Scientist: Which surface of the target, a TetR family transcriptional regulator from Gammaproteobacteria, does this 68-residue minibinder cover?

Target sequence: MKQEKSAVPVRRKLADIRKGNSEQILTVAEKVFAERGYRGTTIAAIAEEAELPKANVLYYFKSKEALYRTVLSQQLTIWMRHMDAMTVEQHPRDALVSYIKNKIQQSQEHPHASKIFAAEILHGAEFLRQQLETDLKDQFERTCEVFRGWIAKKWMDPISPEHLIFMLWTSTQGYADHALQSCIMLEKNRLGDEDYDAGIELITRLVLKGCGIRLDE

Starting binder: SELEELAAYMKAFEEAADDDESIAAVLRKIAGSDDELDEEAVERGAKKFQELFDKYYGDYQAMQAAKQ

Co-folded model of the target and the binder:
């Protein structure tokens, strides 16, 4: 029987179920890829962790590669939204403080996705290169233009927008990508809220002072 | 029947070796291709599987539950 009692509610219910299942699979995949690496991960391992048949995973993602590319792309999209939230109309102190906080919170809450992304970059970005050369490059250029706008307004000292972005990426993402090393140095099993708060405070202080950003002026 | 086709495809995926090429081989067979190099057949097979899954997965689950 192809007739539905209500086309709109039934279509939305099926779409909601499909979306919920694909998100569950992606969350599980982030964990498994982070723990085992790309080579060490199988669709069966992801399916087992998700408590779904392998065929259900393959309904959403036709291969391990497709699933891995989706995990990488999802993380990149989130980071680009944080960059895109900075506008030339905002004062750089407000925009940069919010950006640094959001990036450190992302490192605290989703370290698996950050580590997978970092590992992919270090291995030559085979699965990520096209997005780096298009979407990220476009966002990077827009963010550079925002910084140039702040410099033109004399809200920020004339510094290299490009290298400020590189420093911001490295310093904030390090709280996920290098958390093990930090934990060993601090003699902890894991970073606590106080460590992430210290990172936000220090990076914010250095960036605001180093870029000549002043609120009282 | 198309429900029996879906059931066969579900079984084929569970039995396949767990690497991308073995999964691609199942997808090519779903598309009716014997050619190991037919990359377009992988996409056709995926679309065919998704269509049957969308239409019959609820019925498939009911049949599996009834057999237990």
């Amino acid at each position: 029987m192809k007739q539905e009692k209500s086309a709109v509610p039934v279509r939305r219910k099926l779409a909601d179920i499909r979306k919920g299942n694909s998100e569950q699979i992606l969350t599980v995949a982030e964990k498994v890829f982070a723990e085992r690496g790309y080579r060490g991960t199988t669709i069966a391992a992801i399916a087992e962790e998700a408590e779904l048949p392998k065929a259900n995973v393959l309904y959403y993602f036709k291969s391990k590669e497709a699933l891995y590319r989706t995990v990488l792309s999802q993380q990149l999209t989130i980071w680009m939204r944080h960059m895109d939230a900075m506008t030339v109309e905002q004062h750089p102190r407000d925009a940069l403080v919010s950006y640094i906080k959001n990036k450190i919170q992302q490192s605290q809450e989703h370290p698996h996705a950050s580590k997978i992304f970092a590992a992919e970059i270090l291995h030559g970005a085979e699965f990520l290169r096209q997005q780096l050369e298009t979407d990220l490059k476009d966002q990077f250029e827009r963010t550079c233009e925002v910084f140039r706008g702040w410099i033109a307004k004399k809200w920020m000292d004339p510094i290299s927008p490009e290298h400020l972005i590189f420093m911001l990426w490295t310093s904030t993402q390090g709280y996920a990508d290098h958390a093990l090393q930090s934990c060993i140095m601090l003699e902890k099993n894991r970073l606590g809220d106080e460590d992430y708060d210290a990172g936000i405070e220090l990076i914010t202080r250095l960036v605001l002072k180093g870029c000549g950003i002043r609120l009282d002026e | 029947s198309e429900l029996e086709e879906l059931a066969a495809y579900m079984k084929a995926f569970e039995e396949a070796a767990d690497d991308d090429e073995s999964i691609a081989a199942v997808l090519r067979k779903i598309a009716g291709s014997d050619d190991e190099l037919d990359e377009e057949a992988v996409e056709r097979g995926a679309k065919k599987f998704q269509e049957l899954f969308d239409k019959y997965y609820g019925d498939y689950q009911a049949m599996q539950a009834a057999k237990q």

Colleague: It covers a patch of helices and loops centred on the target's Ala55, Leu58 and Tyr59, with polar residues such as Lys54, Asn56 and Lys62 alongside. Every structure and every effect on binding we discuss is computed, not measured.

Scientist: The binder's Lys11, in helix 1, has no lasting contact with the target. What does Lys11Glu do?

Colleague: It is predicted to be tolerated, ranking about level with the start, which remains the best design so far. Glutamate doesn't engage the target either, which probably explains why reversing the charge matters little.

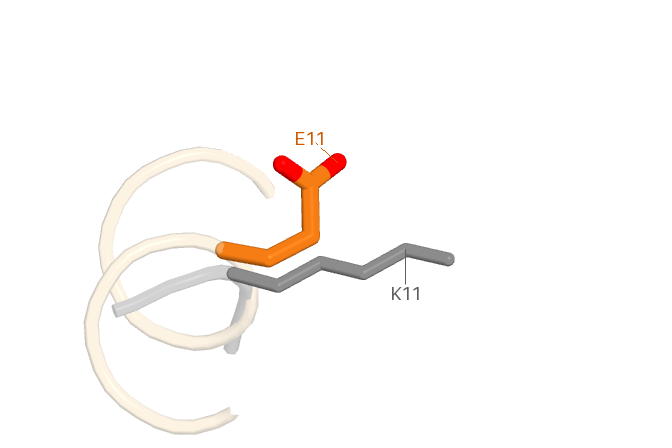
Lys11Glu, with the old side chain gray and the new one orange; target residues, blue in close-ups, are too distant to appear here. The close-ups each come from a single predicted structure, whose polar contacts are dashed; the text follows the consensus of the predictions, so the two can differ.

Scientist: In binder helix 2, Asp20 lies against the target's Ser63 and Lys64 and hydrogen-bonds to the backbone of Lys64 and Glu65, near Glu65's like charge. What about Asp20Lys?

Colleague: This too is predicted to be tolerated, and the start stays. Lysine holds no steady contact, so relief from charge repulsion may offset the lost hydrogen bonds.

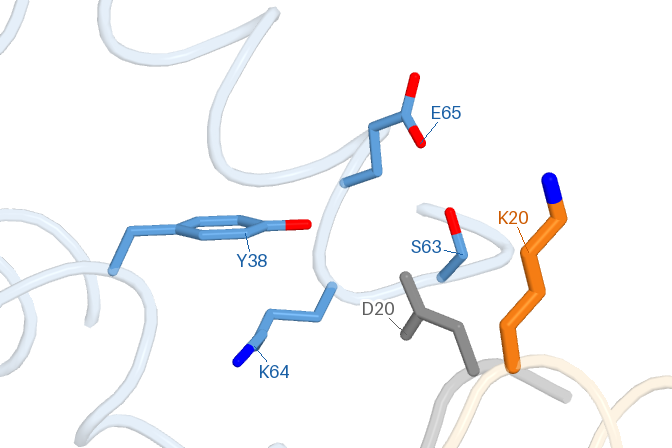
Asp20Lys beside the target's Tyr38, Ser63, Lys64 and Glu65.

Scientist: And Glu14Leu? This helix 1 glutamate rests on the target's Lys54 and hydrogen-bonds to the backbone of Lys54 and Ala55.

Colleague: That change is predicted to be damaging and is left out. The design has no reliable bound arrangement, so its contacts are unknown. Leucine's side chain cannot accept hydrogen bonds, which is a plausible cause.

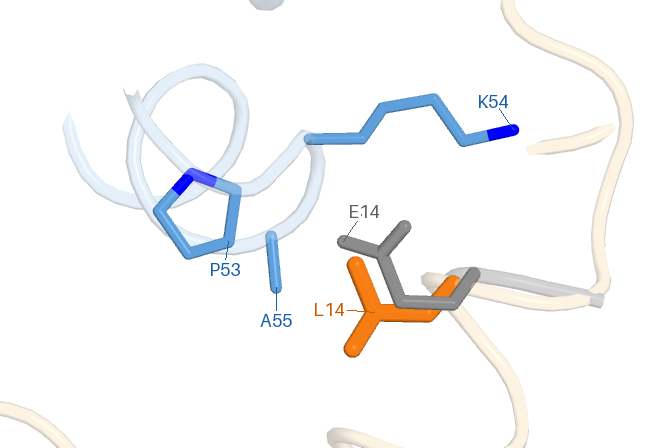
Glu14Leu laid onto the earlier design's pose, with the target's Pro53, Lys54 and Ala55.

Scientist: Its neighbour Phe13 sits on the target's Ala55 and Leu58, with its backbone hydrogen-bonded to Lys54. How does Phe13Leu fare?

Colleague: It is predicted to be strongly advantageous, giving a new best design so far. Leucine still meets Ala55 and Leu58, though without that backbone bond. The binder's Glu14 now touches the target's Pro53, and its Ala46 reaches the target's Lys62. The smaller side chain may let the binder settle more snugly.

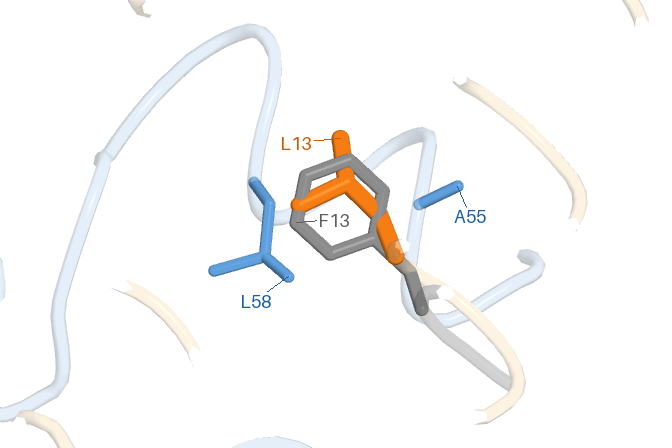
Phe13Leu with the target's Ala55 and Leu58.

Scientist: With Leu13 carried forward, what happens with Leu27Val? This leucine in binder helix 2 only grazes the target's Lys62.

Colleague: The change is predicted to be severely damaging, so Leu27 stays. Valine has no stable target contact. The binder's Asp18 loses a hydrogen bond to the target's Ile43 backbone, and Asp20 loses its contact with the target's Ser63 and its bond to the Lys64 backbone. A shorter, beta-branched residue, less suited to helices, may shift helix 2 and the preceding loop.

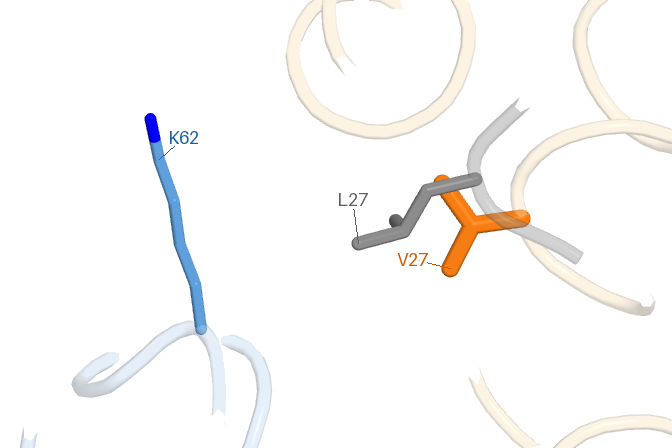
Leu27Val near the target's Lys62.

Scientist: What about Asp20Leu, replacing the aspartate that meets the target from Ser63 to Glu65?

Colleague: It is predicted to be highly damaging and isn't kept. No dependable placement on the target emerges. Leucine may cover backbone groups without satisfying their hydrogen bonds, whereas lysine could turn toward water. The lysine design still has Phe13, though, so the comparison is imperfect.

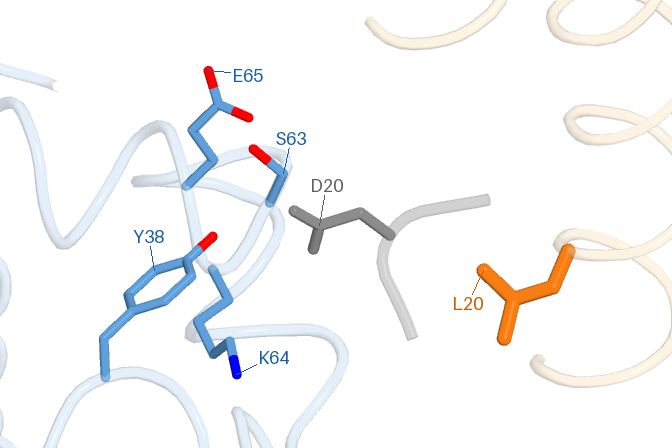
Asp20Leu laid onto the earlier design's pose, with the target's Tyr38, Ser63, Lys64 and Glu65.

Scientist: Ile23, also in binder helix 2, leans on the target's Leu58. What comes of Ile23Trp?

Colleague: Tryptophan is predicted to be very damaging, and isoleucine remains. How this design would sit is uncertain, but the large ring may simply not fit the space beside Leu58.

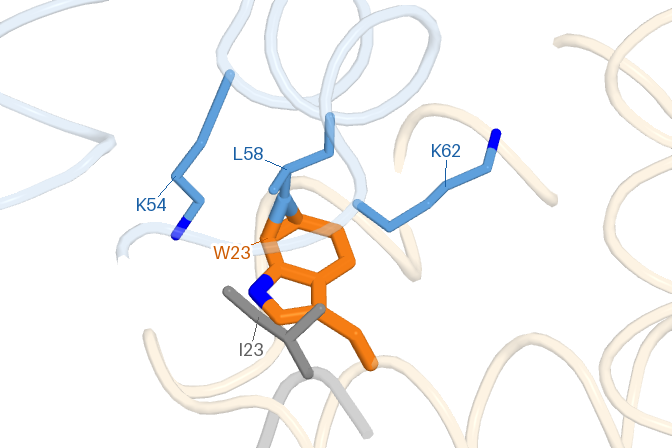
Ile23Trp with the target's Lys54, Leu58 and Lys62.

Scientist: In binder helix 3, Ala46 touches the target's Lys62. How does Ala46Phe compare?

Colleague: It is predicted to be advantageous and joins Leu13 in the best design so far. The ring keeps the Lys62 contact and extends to the target's Tyr59 and Phe61, probably covering surface that alanine is too small to reach.

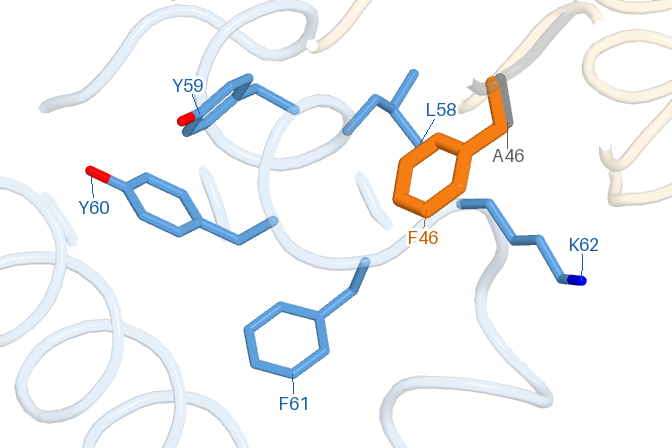
Ala46Phe with the target's Leu58, Tyr59, Tyr60, Phe61 and Lys62.

Scientist: Starting from Phe13Leu/Ala46Phe, what does Met10Asp do? The methionine, in binder helix 1, lies on the target's Ala55.

Colleague: That is predicted to be strongly damaging and is dropped. Aspartate still touches Ala55, and a backbone hydrogen bond to the target's Lys54 appears at binder Leu13 while one disappears at Glu14. The target's Asn56 loses its contact with the binder's Phe53 and its hydrogen bond with Tyr57. Placing a charge against a nonpolar methyl group is likely costly and may unsettle the nearby interface.

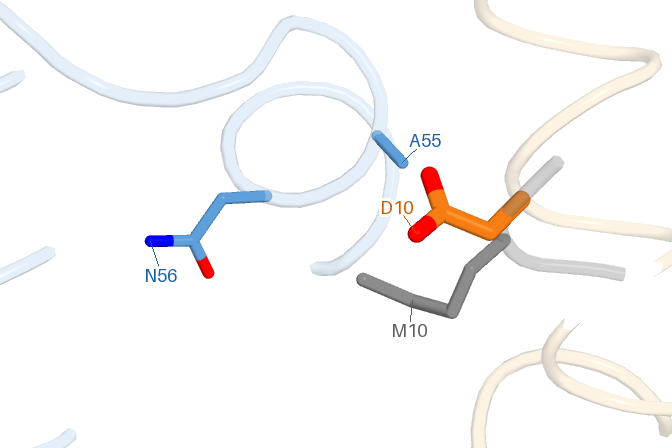
Met10Asp beside the target's Ala55 and Asn56.

Scientist: That Phe53, in binder helix 3, rests against the target's Asn56 and Tyr59. What about Phe53His?

Colleague: Histidine is predicted to be tolerated, with no clear gain, so phenylalanine stays. It retains the Tyr59 contact and hydrogen-bonds to Asn56, while the binder's Phe49 picks up the target's Ala55. A flat, polar ring seems to be a fair exchange here.

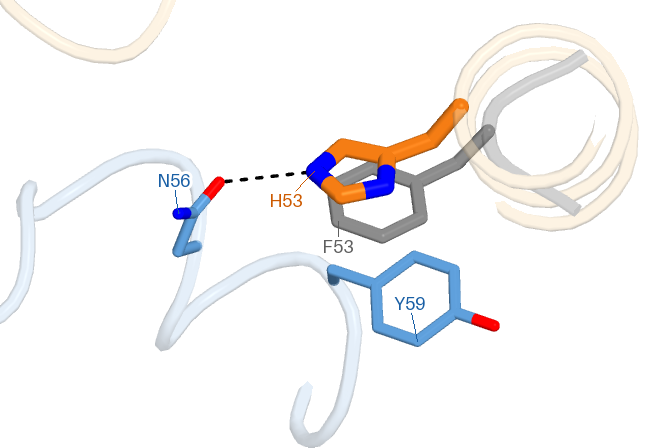
Phe53His with the target's Asn56 and Tyr59.

Scientist: Back at the binder's Leu27, with its light touch on the target's Lys62, how does Leu27Tyr do?

Colleague: The design ranks about the same, so the change is predicted to be tolerated but isn't adopted. Tyrosine lies against Lys62 and hydrogen-bonds to the target's Leu58 backbone, while the binder's Phe46 loses the target's Tyr59. Gain and loss may cancel. Given the valine result, the position appears to accept extra bulk more readily than a short, beta-branched side chain.

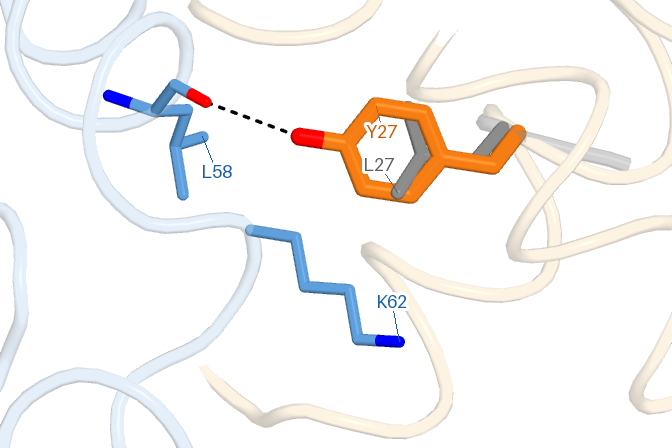
Leu27Tyr with the target's Leu58 and Lys62.

Scientist: And Phe53Leu, replacing the binder ring that meets the target's Asn56 and Tyr59?

Colleague: It is predicted to be severely damaging, and Phe53 is retained. Leucine touches Tyr59 but no longer Asn56. Since phenylalanine and histidine each engage both, an aromatic ring spanning the pair seems to matter more than hydrophobicity alone.

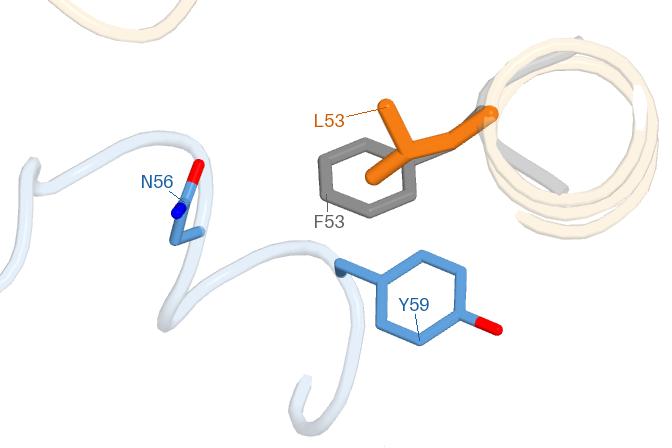
Phe53Leu with the target's Asn56 and Tyr59.

Scientist: The binder's loop residue Asp18 contacts the target's Thr42 and Ala44 and hydrogen-bonds to the Ala44 backbone. What follows from Asp18Ser?

Colleague: Serine is predicted to be tolerated, leaving the best design so far unchanged. It gives up those contacts and hydrogen-bonds to the target's Lys54 instead, which may compensate.

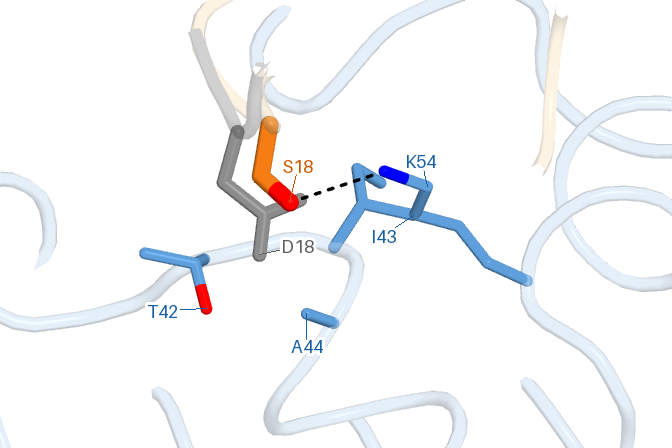
Asp18Ser with the target's Thr42, Ile43, Ala44 and Lys54.

Scientist: What about Asp18Trp, at that same spot against the target's Thr42 and Ala44?

Colleague: This change is predicted to be highly damaging and is set aside. Tryptophan leans on the target's Lys54 with no hydrogen bond, and the binder's Asp20 no longer lies close to the target's Glu65. Though that separates like charges, it may signal a displaced loop. Aspartate and serine are both small and both form a hydrogen bond, which probably suits this site.

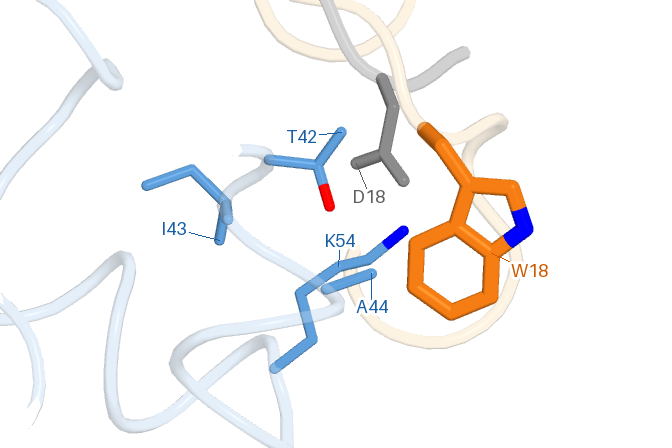
Asp18Trp with the target's Thr42, Ile43, Ala44 and Lys54.

Scientist: How does Asp20Gln fare, given the aspartate's contact with the target's Ser63 and its bonds to the backbone of Lys64 and Glu65?

Colleague: Glutamine is predicted to be damaging, so Asp20 stays. Only the Ser63 contact survives, perhaps because the longer side chain misses the backbone groups. Lysine loses those bonds too, with no evident cost in the starting binder, so contacts alone don't explain the difference.

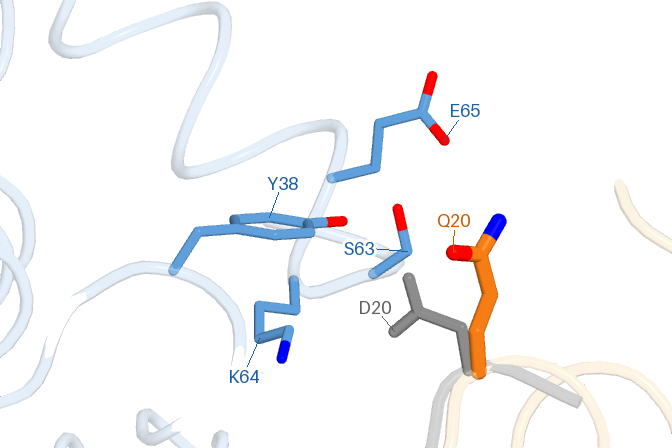
Asp20Gln with the target's Tyr38, Ser63, Lys64 and Glu65.

Scientist: Which design comes out best overall?

Colleague: Phe13Leu/Ala46Phe. The pair is predicted to be strongly advantageous over the start, and the interface is modelled with confidence.

Its sequence: SELEELAAYMKALEEAADDDESIAAVLRKIAGSDDELDEEAVERGFKKFQELFDKYYGDYQAMQAAKQ

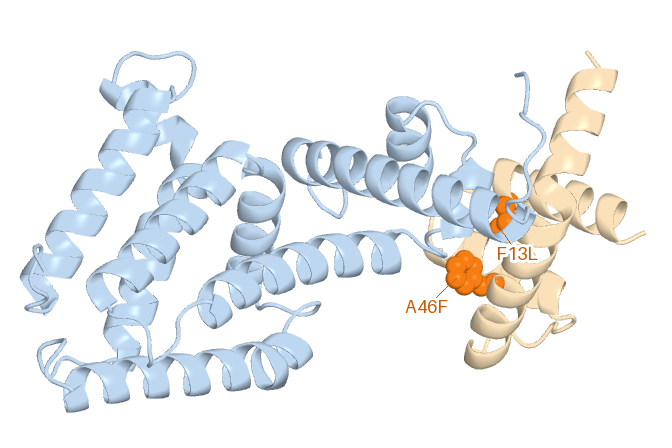
The whole final complex, target pale blue and binder pale orange, with the Phe13Leu/Ala46Phe side chains as orange spheres.

Scientist: So what does this target want from a binder?

Colleague: The predictions favor well-fitted nonpolar side chains over the target's Ala55 and Leu58, supplied by the binder's Met10, Leu13 and Ile23. Around the target's Tyr59 they favor rings: phenylalanine at binder position 46, and phenylalanine or histidine at 53, which also reaches the target's Asn56.

At the edges, they favor hydrogen bonding from the binder's Glu14, a small polar residue at 18 and, less clearly, Asp20. The model also has salt bridges from the binder's Glu43 and Asp54 to the target's Lys62 and Arg18, respectively, plus contacts from the binder's Phe49, Gln50 and Tyr57, though no change tests these.

In the binder, the predictions argue against aspartate at 10, tryptophan at 18 or 23, valine at 27, glutamine at 20, and leucine at 14, 20 or 53.